Edits to a nanobody against a Lachnospiraceae ASCH domain protein

The target was an ASCH domain-containing protein from Lachnospiraceae: MDGLIVKKRWLNLILSGKKTIEIRGSNTKKIGQTIYLLESGTNLVKGTCIIDSTYPISCSDWSEEREKHCVDISYSELKKRYKRPHAWVLRNVKLTEEEWKYEHPKGAIIWVKDVMPAYELQTGYIDVILRNNM

The starting nanobody, numbered sequentially along the chain, was: QVQLQESGGGLVQAGGSLRLSCAASGSPVRGNSVTWYRQAPGKQREWVATMDYDGSLNYASSVEGRFTLSRDNAKNTVYLQMNSLKPEDTAVYYCNLRRGANDYWGQGTQVTVSS

The two are predicted to dock like this:
């Protein structure tokens, strides 16, 4: 099962149900798949969701959907980050019963394909992972 | 005002076929996202299939190969062709239209598949 990497602030808003729209630079082909929600920087699996649709988000959409996307910049600032910003509509957001560490592939910034538990979860050996985060 | 009307539900024997329709008024289906959901009694609503804004087709693994989305722009209608129906497909089927940030729902249509 694939996973979406999300920064901690945005992931917390998604998991609380406040943020129902994720903002990205393009559409996605992973519509309808159950995906993991992966916390950036901690390498934790924190939940699951489905992306049920996407749309290119307009200036008027941006203003009207502030409560759903939870992003506090202007549309002109958004357009500096993304040539064609897209909304990814999230549904079926669920927290995991227990958070667990996943093996983060080097260079992954958006997606992790076939999310696997980190070695420490399989063997109870966590020291290797902690030393590598220096 | 955007309105959706589902139709084409009914009772069918296992292995049979039905074609659901989602007719829209007040908004084109072309260039917008149309999604089918279903809900069986006592269960959570389940995603079934999406025709996304760019026309790409997406199906739940439980229905892929059996269900087919199509669109008639002249009738402003999206269809869900359901073949090889199973008792597990029994549910109320709901159509959703997403036009940018706006989200519209039909009332649902009952599909019952008997063994």
């Amino acid at each position: 099962m694939d996973g979406l990497i999300v920064k901690k602030r945005w992931l917390n808003l998604i998991l609380s149900g406040k943020k129902t729209i994720e903002i990205r630079g393009s559409n996605t082909k992973k519509i309808g798949q159950t995906i993991y929600l992966l916390e950036s920087g901690t390498n934790l699996v924190k939940g699951t969701c489905i992306i049920d649709s996407t749309y290119p988000i307009s200036c008027s959409d941006w203003s009207e959907e502030r409560e759903k996307h939870c992003v506090d910049i202007s549309y002109s600032e958004l357009k500096k980050r993304y040539k064609r910003p897209h909304a990814w509509v999230l549904r079926n957001v669920k927290l995991t019963e227990e958070e667990w560490k996943y093996e983060h592939p080097k260079g992954a910034i958006i997606w992790v394909k076939d999310v696997m538990p980190a070695y420490e979860l399989q063997t109870g050996y966590i020291d290797v992972i902690l030393r590598n985060n220096m | 005002q955007v309105q959706l009307q589902e139709s084409g539900g009914g009772l069918v024997q296992a292995g049979g076929s039905l074609r659901l329709s989602c007719a829209a008024s007040g908004s084109p289906v072309r260039g917008n996202s149309v999604t089918w959901y279903r809900q069986a009694p006592g269960k959570q609503r389940e995603w079934v299939a999406t025709m996304d804004y760019d026309g790409s087709l997406n199906y739940a693994s439980s229905v892929e190969g059996r269900f087919t989305l199509s669109r008639d722009n002249a009738k402003n209608t999206v269809y869900l062709q359901m073949n090889s129906l199973k008792p597990e497909d029994t549910a109320v089927y709901y159509c959703n239209l997403r036009r940018g940030a706006n989200d519209y729902w039909g009332q649902g249509t009952q599909v019952t598949v008997s063994s």

Nothing was measured; all structures and effects on binding were predicted by a model.

The first mutant was Y53L/D103Y. The binder's Tyr53, in CDR2, lay against target Thr54, Tyr55, Pro56 and His86 and hydrogen-bonded to the histidine, while Asp103, in CDR3, formed a salt bridge with target Arg91. Engagement with the target was predicted to be severely impaired. The model could not place the mutant reliably, and either edit could have been responsible.

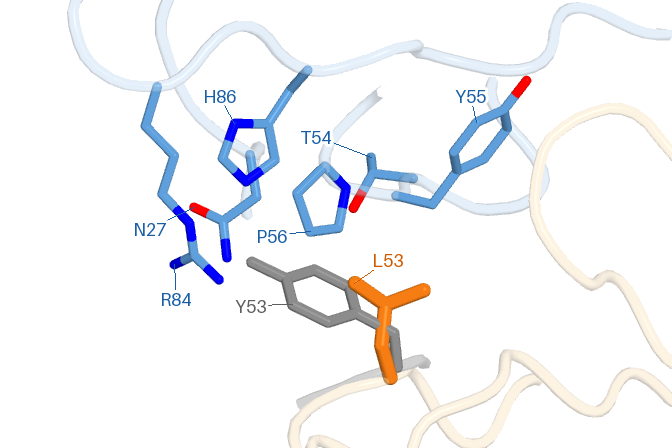
Y53L, laid onto the earlier design's pose near target Thr54, Tyr55, Pro56 and His86, with the old side chain gray, the new one orange and target residues blue. Only one of the repeated predictions is pictured each time, with dashes for its possible hydrogen bonds; the text counts only contacts that most of the models share.

R98K changed a CDR3 arginine that paired with target Asp52, hydrogen-bonded to Ser53 and rested on Tyr55 and Val89, close to the like charge of Arg91. Against the incumbent, still the starting design, it lowered predicted affinity sharply. No trustworthy pose emerged. Lysine keeps the charge, so the reach and multiple hydrogen-bond donors of the guanidinium group probably mattered.

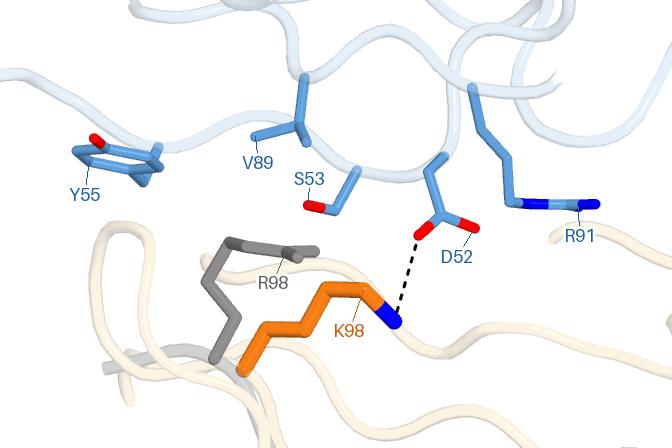
R98K beside target Asp52, Ser53, Tyr55, Val89 and Arg91.

Y53R alone replaced the ring lying across target Thr54 to Pro56 and His86. Modelled binding was far weaker, with no dependable placement. A flexible, charged chain was presumably a poor substitute for a flat ring with a hydroxyl at its tip.

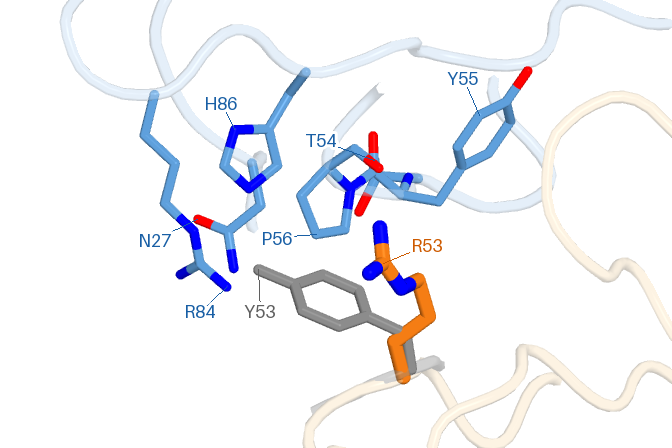
Y53R, laid onto the earlier design's pose near target Thr54, Tyr55, Pro56 and His86.

D54L/N58Q altered the CDR2 residues that hydrogen-bonded to target Asn27 and touched Ile31, respectively. The computed outcome was a heavy loss, and the pose became uncertain. Leucine's side chain cannot hydrogen-bond, but that contact later proved dispensable, so the cause was unclear.

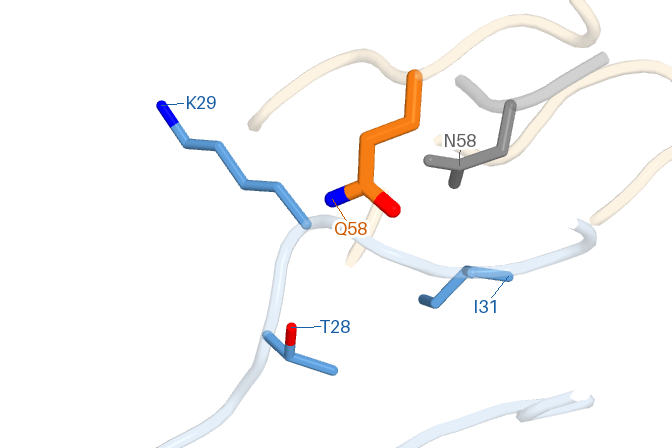
N58Q near target Thr28, Lys29 and Ile31.

D52Y/Y53F removed the hydroxyl from the binder's Tyr53 and replaced its Asp52, which touched target Ile31 and hydrogen-bonded to both backbone and side chain of Thr54. The target was expected to find this a much looser partner. The complex could not be modelled with confidence. A ring at 52 may have crowded a close polar contact, and phenylalanine could not keep the bond to target His86.

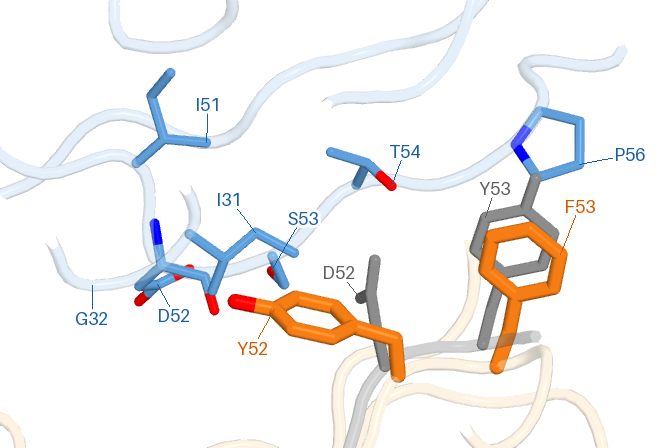
D52Y/Y53F, laid onto the earlier design's pose near target Ile31, Ser53, Thr54 and Pro56.

Y53T/R98M exchanged both the ring beside target His86 and the arginine paired with target Asp52. Predicted affinity declined steeply, leaving no credible pose. Both positions had already resisted single edits, so both may have contributed.

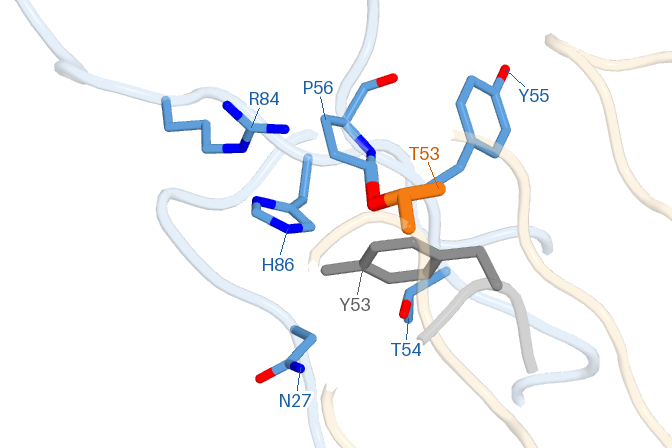
Y53T near target Thr54, Tyr55, Pro56 and His86.

T35R/D103H changed a CDR1 threonine that only grazed target Asp52, along with the aspartate bridging to Arg91. Engagement was predicted to be badly impaired, and the binder's position was unresolved. Arginine might have paired with target Asp52 but perhaps lacked room; the two edits could not be separated.

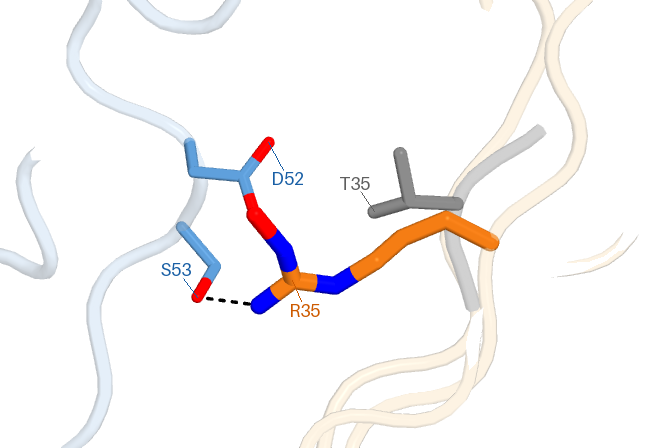
T35R near target Asp52 and Ser53.

G100Y/A101R enlarged two CDR3 residues. Gly100 had brushed target Tyr55 and Asp61, and Ala101 sat against the helical Asp61 and Glu65. Relative to the incumbent, the pair greatly lowered computed affinity. With no reliable structure, one could only suspect that so much bulk outweighed any attraction between arginine and those acids.

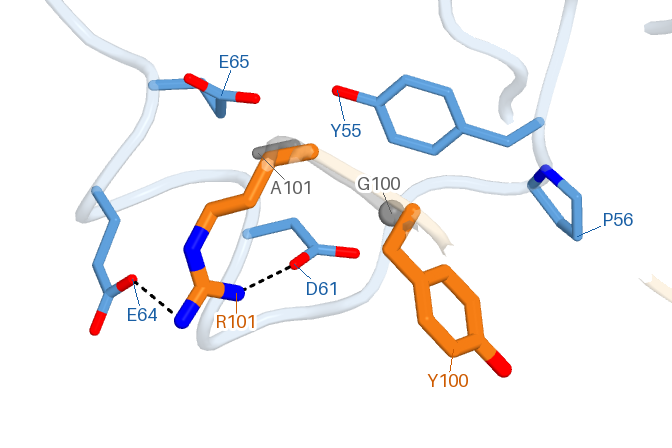
G100Y/A101R near target Tyr55, Asp61, Glu64 and Glu65.

N58F/A101V replaced the asparagine on target Ile31 and the alanine on Asp61 and Glu65. Predicted binding was stronger, and this mutant became the incumbent. Phe58 covered target Lys29 as well as Ile31, and Val101 reached Ile21, Tyr55, Glu65 and Lys68. Burying more nonpolar surface probably outweighed small losses elsewhere, including the bond from the binder's Ser33 to the target's Thr54 backbone, though neither edit could be credited alone.

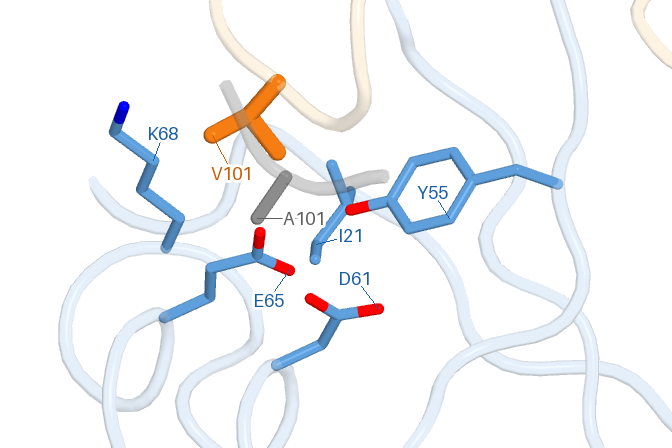
A101V among target Ile21, Tyr55, Asp61, Glu65 and Lys68.

D52N made an amide of the binder's aspartate that touched target Ile31 and hydrogen-bonded to Thr54. The modelled outcome was a gain, and the edit was carried forward. Asn52 kept the same contacts. Elsewhere, framework Tyr37 and Trp47 settled against target Asp52 and Ile50, while the binder's Asp54 lost its bond to Asn27 and Arg98 its salt bridge. These shifts did not clearly explain the result; perhaps a neutral group of the same shape was cheaper to bury.

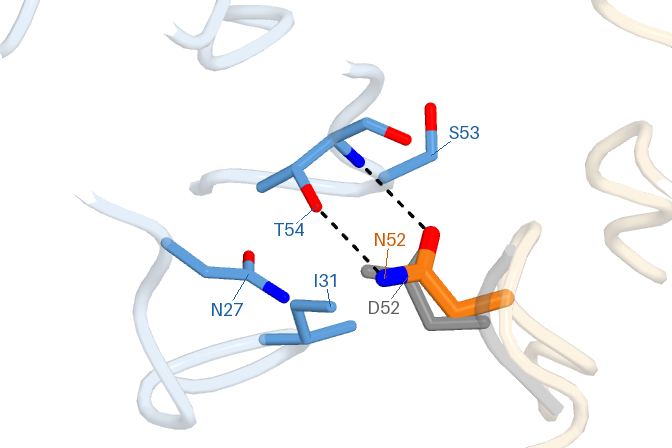
D52N beside target Asn27, Ile31, Ser53 and Thr54.

N52W/Y53S changed that asparagine, bonded to target Thr54, and the neighbouring tyrosine, now bonded to Asn27 as well as His86. The target was predicted to find the mutant a far looser partner. No convincing pose was found. Tryptophan probably overfilled one site while serine left the other largely uncovered.

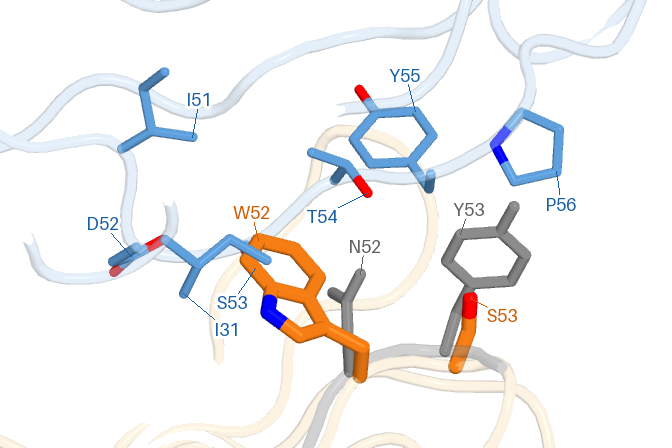
N52W/Y53S, laid onto the earlier design's pose near target Ile31, Thr54, Tyr55 and Pro56.

G100K/D103S replaced a glycine whose backbone now hydrogen-bonded to target Tyr55, and the aspartate paired with Arg91. Computed affinity improved, making this the incumbent. Lys100 lay along target Tyr55 and formed a salt bridge with Asp61. Ser103 made no lasting contact, but the binder's Tyr37 engaged Arg91 and its Asp54 regained Asn27. The lysine was a plausible source of the gain, though it was not tested alone, and the old salt bridge at 103 was evidently expendable here.

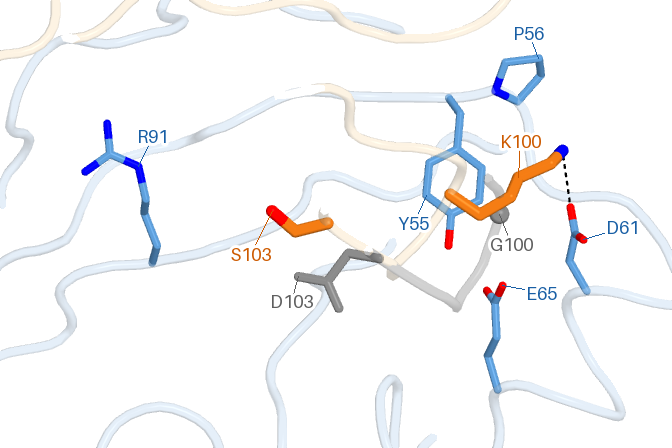
G100K/D103S with target Tyr55, Asp61, Glu65 and Arg91.

T50W/N52F put rings in place of two CDR2 residues that touched target Ile31, the second also bonding to Thr54. Engagement was expected to be greatly impaired, and the model gave no firm placement. Every mutant with an aromatic at 52 had now fared this way, suggesting limited room, although each carried a second edit.

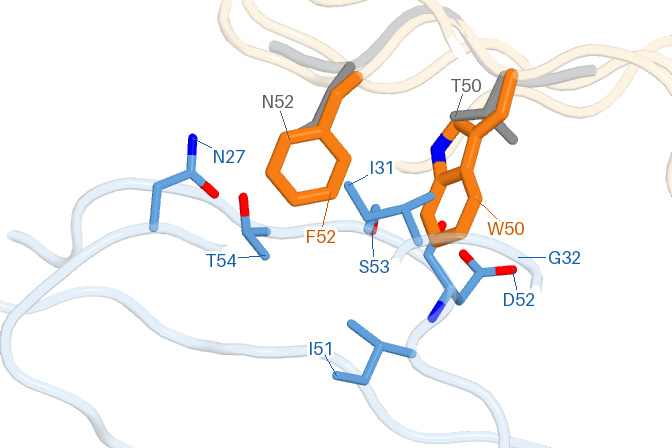
T50W/N52F near target Ile31, Gly32, Ser53 and Thr54.

S33A/R98N changed a CDR1 serine that skimmed target Asp52 and Ser53, and the arginine that touched Val89 and was again paired with Asp52. With the incumbent as baseline, it lowered predicted affinity. Ala33 remained marginal, and Asn98 hydrogen-bonded to target Asp52 and Ser53 but offered no charge and missed Val89. The binder's Tyr37 also lost Arg91. The shorter, neutral side chain at 98 seemed the likelier cause.

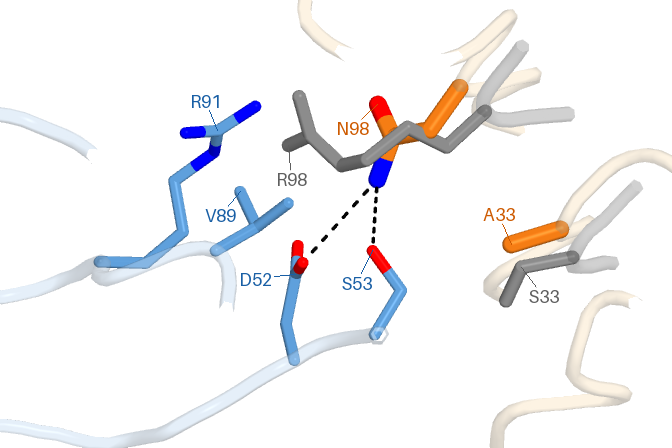
S33A/R98N near target Asp52, Ser53, Val89 and Arg91.

F58M/V101L exchanged the ring on target Lys29 and Ile31 and the valine on Ile21, Glu65 and Lys68. Modelled binding was weaker. Met58 kept the same partners and Leu101 added target Tyr55 and Val89, while the binder's Tyr37 and Arg98 fitted less closely against Arg91 and Asp52. The contacts gave no clear explanation, though leucine may have displaced its neighbours or methionine covered the surface less well.

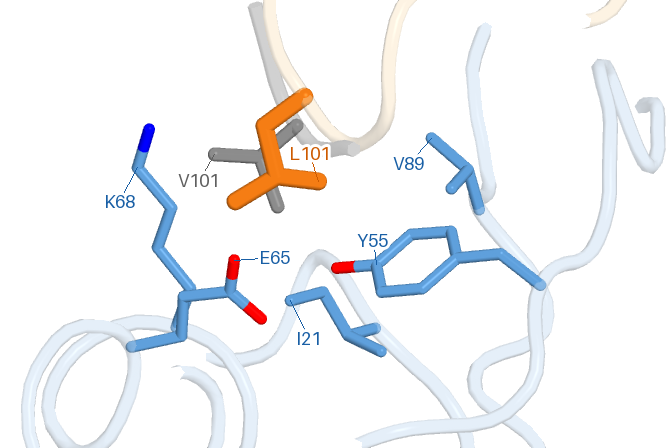
V101L among target Ile21, Tyr55, Glu65, Lys68 and Val89.

T50N/K100N altered the threonine on target Ile31 and the lysine lying along Tyr55 and paired with Asp61. The predicted outcome was a large loss. Asn50 still touched Ile31, and Asn100 kept both partners but with a hydrogen bond in place of the salt bridge, while the binder's Val101 slipped off target Ile21. Losing the charge pair probably hurt, as might a more polar group against the isoleucine.

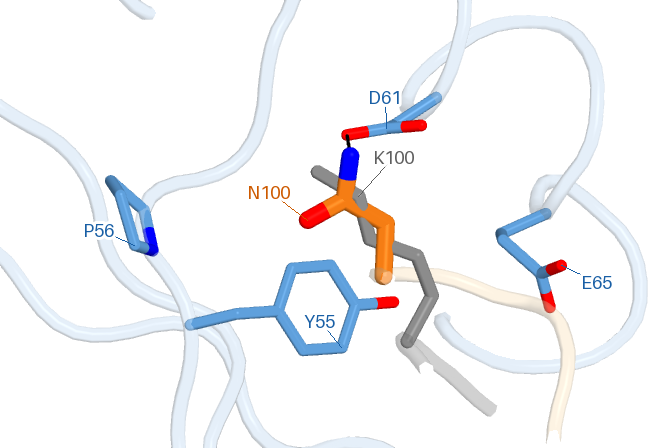
K100N near target Tyr55, Pro56, Asp61 and Glu65.

The best design carried D52N/N58F/G100K/A101V/D103S. It was predicted to bind far better than the start, with a confidently modelled interface, and its sequence was: QVQLQESGGGLVQAGGSLRLSCAASGSPVRGNSVTWYRQAPGKQREWVATMNYDGSLFYASSVEGRFTLSRDNAKNTVYLQMNSLKPEDTAVYYCNLRRKVNSYWGQGTQVTVSS

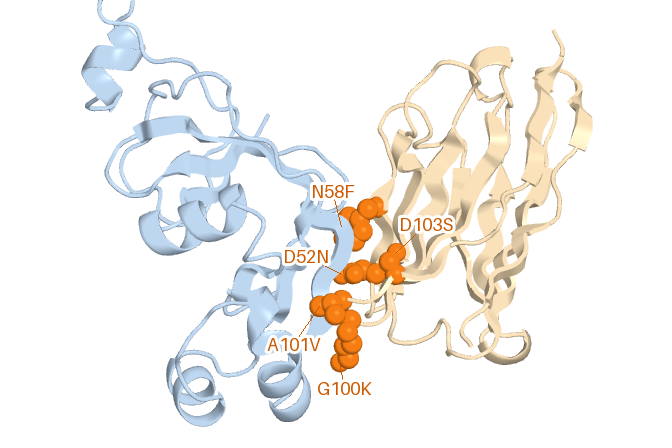
The final complex, with the target pale blue, the binder pale orange and side chains that differ from the start as orange spheres.

The predictions favored a binder that gripped the target's Asp52 to Pro56 strand with both CDR2 and CDR3. In CDR2 that meant a small, neutral hydrogen-bonding residue at 52 facing target Thr54, tyrosine at 53 against Pro56 and His86, and phenylalanine at 58 over Lys29 and Ile31, with Thr50 alongside. In CDR3 it meant arginine at 98 for target Asp52, lysine at 100 for Asp61, and a compact hydrophobic residue such as valine at 101 for Ile21. Framework Tyr37, never edited, bonded to target Asp52 and Arg91, and no acid was needed at binder position 103. The predictions argued against replacing Tyr53 or Arg98, even with lysine for the arginine. With less certainty, because the edits came in pairs, they also disfavored aromatics at 50 or 52, bulky residues at both 100 and 101, and giving up the charge of Lys100.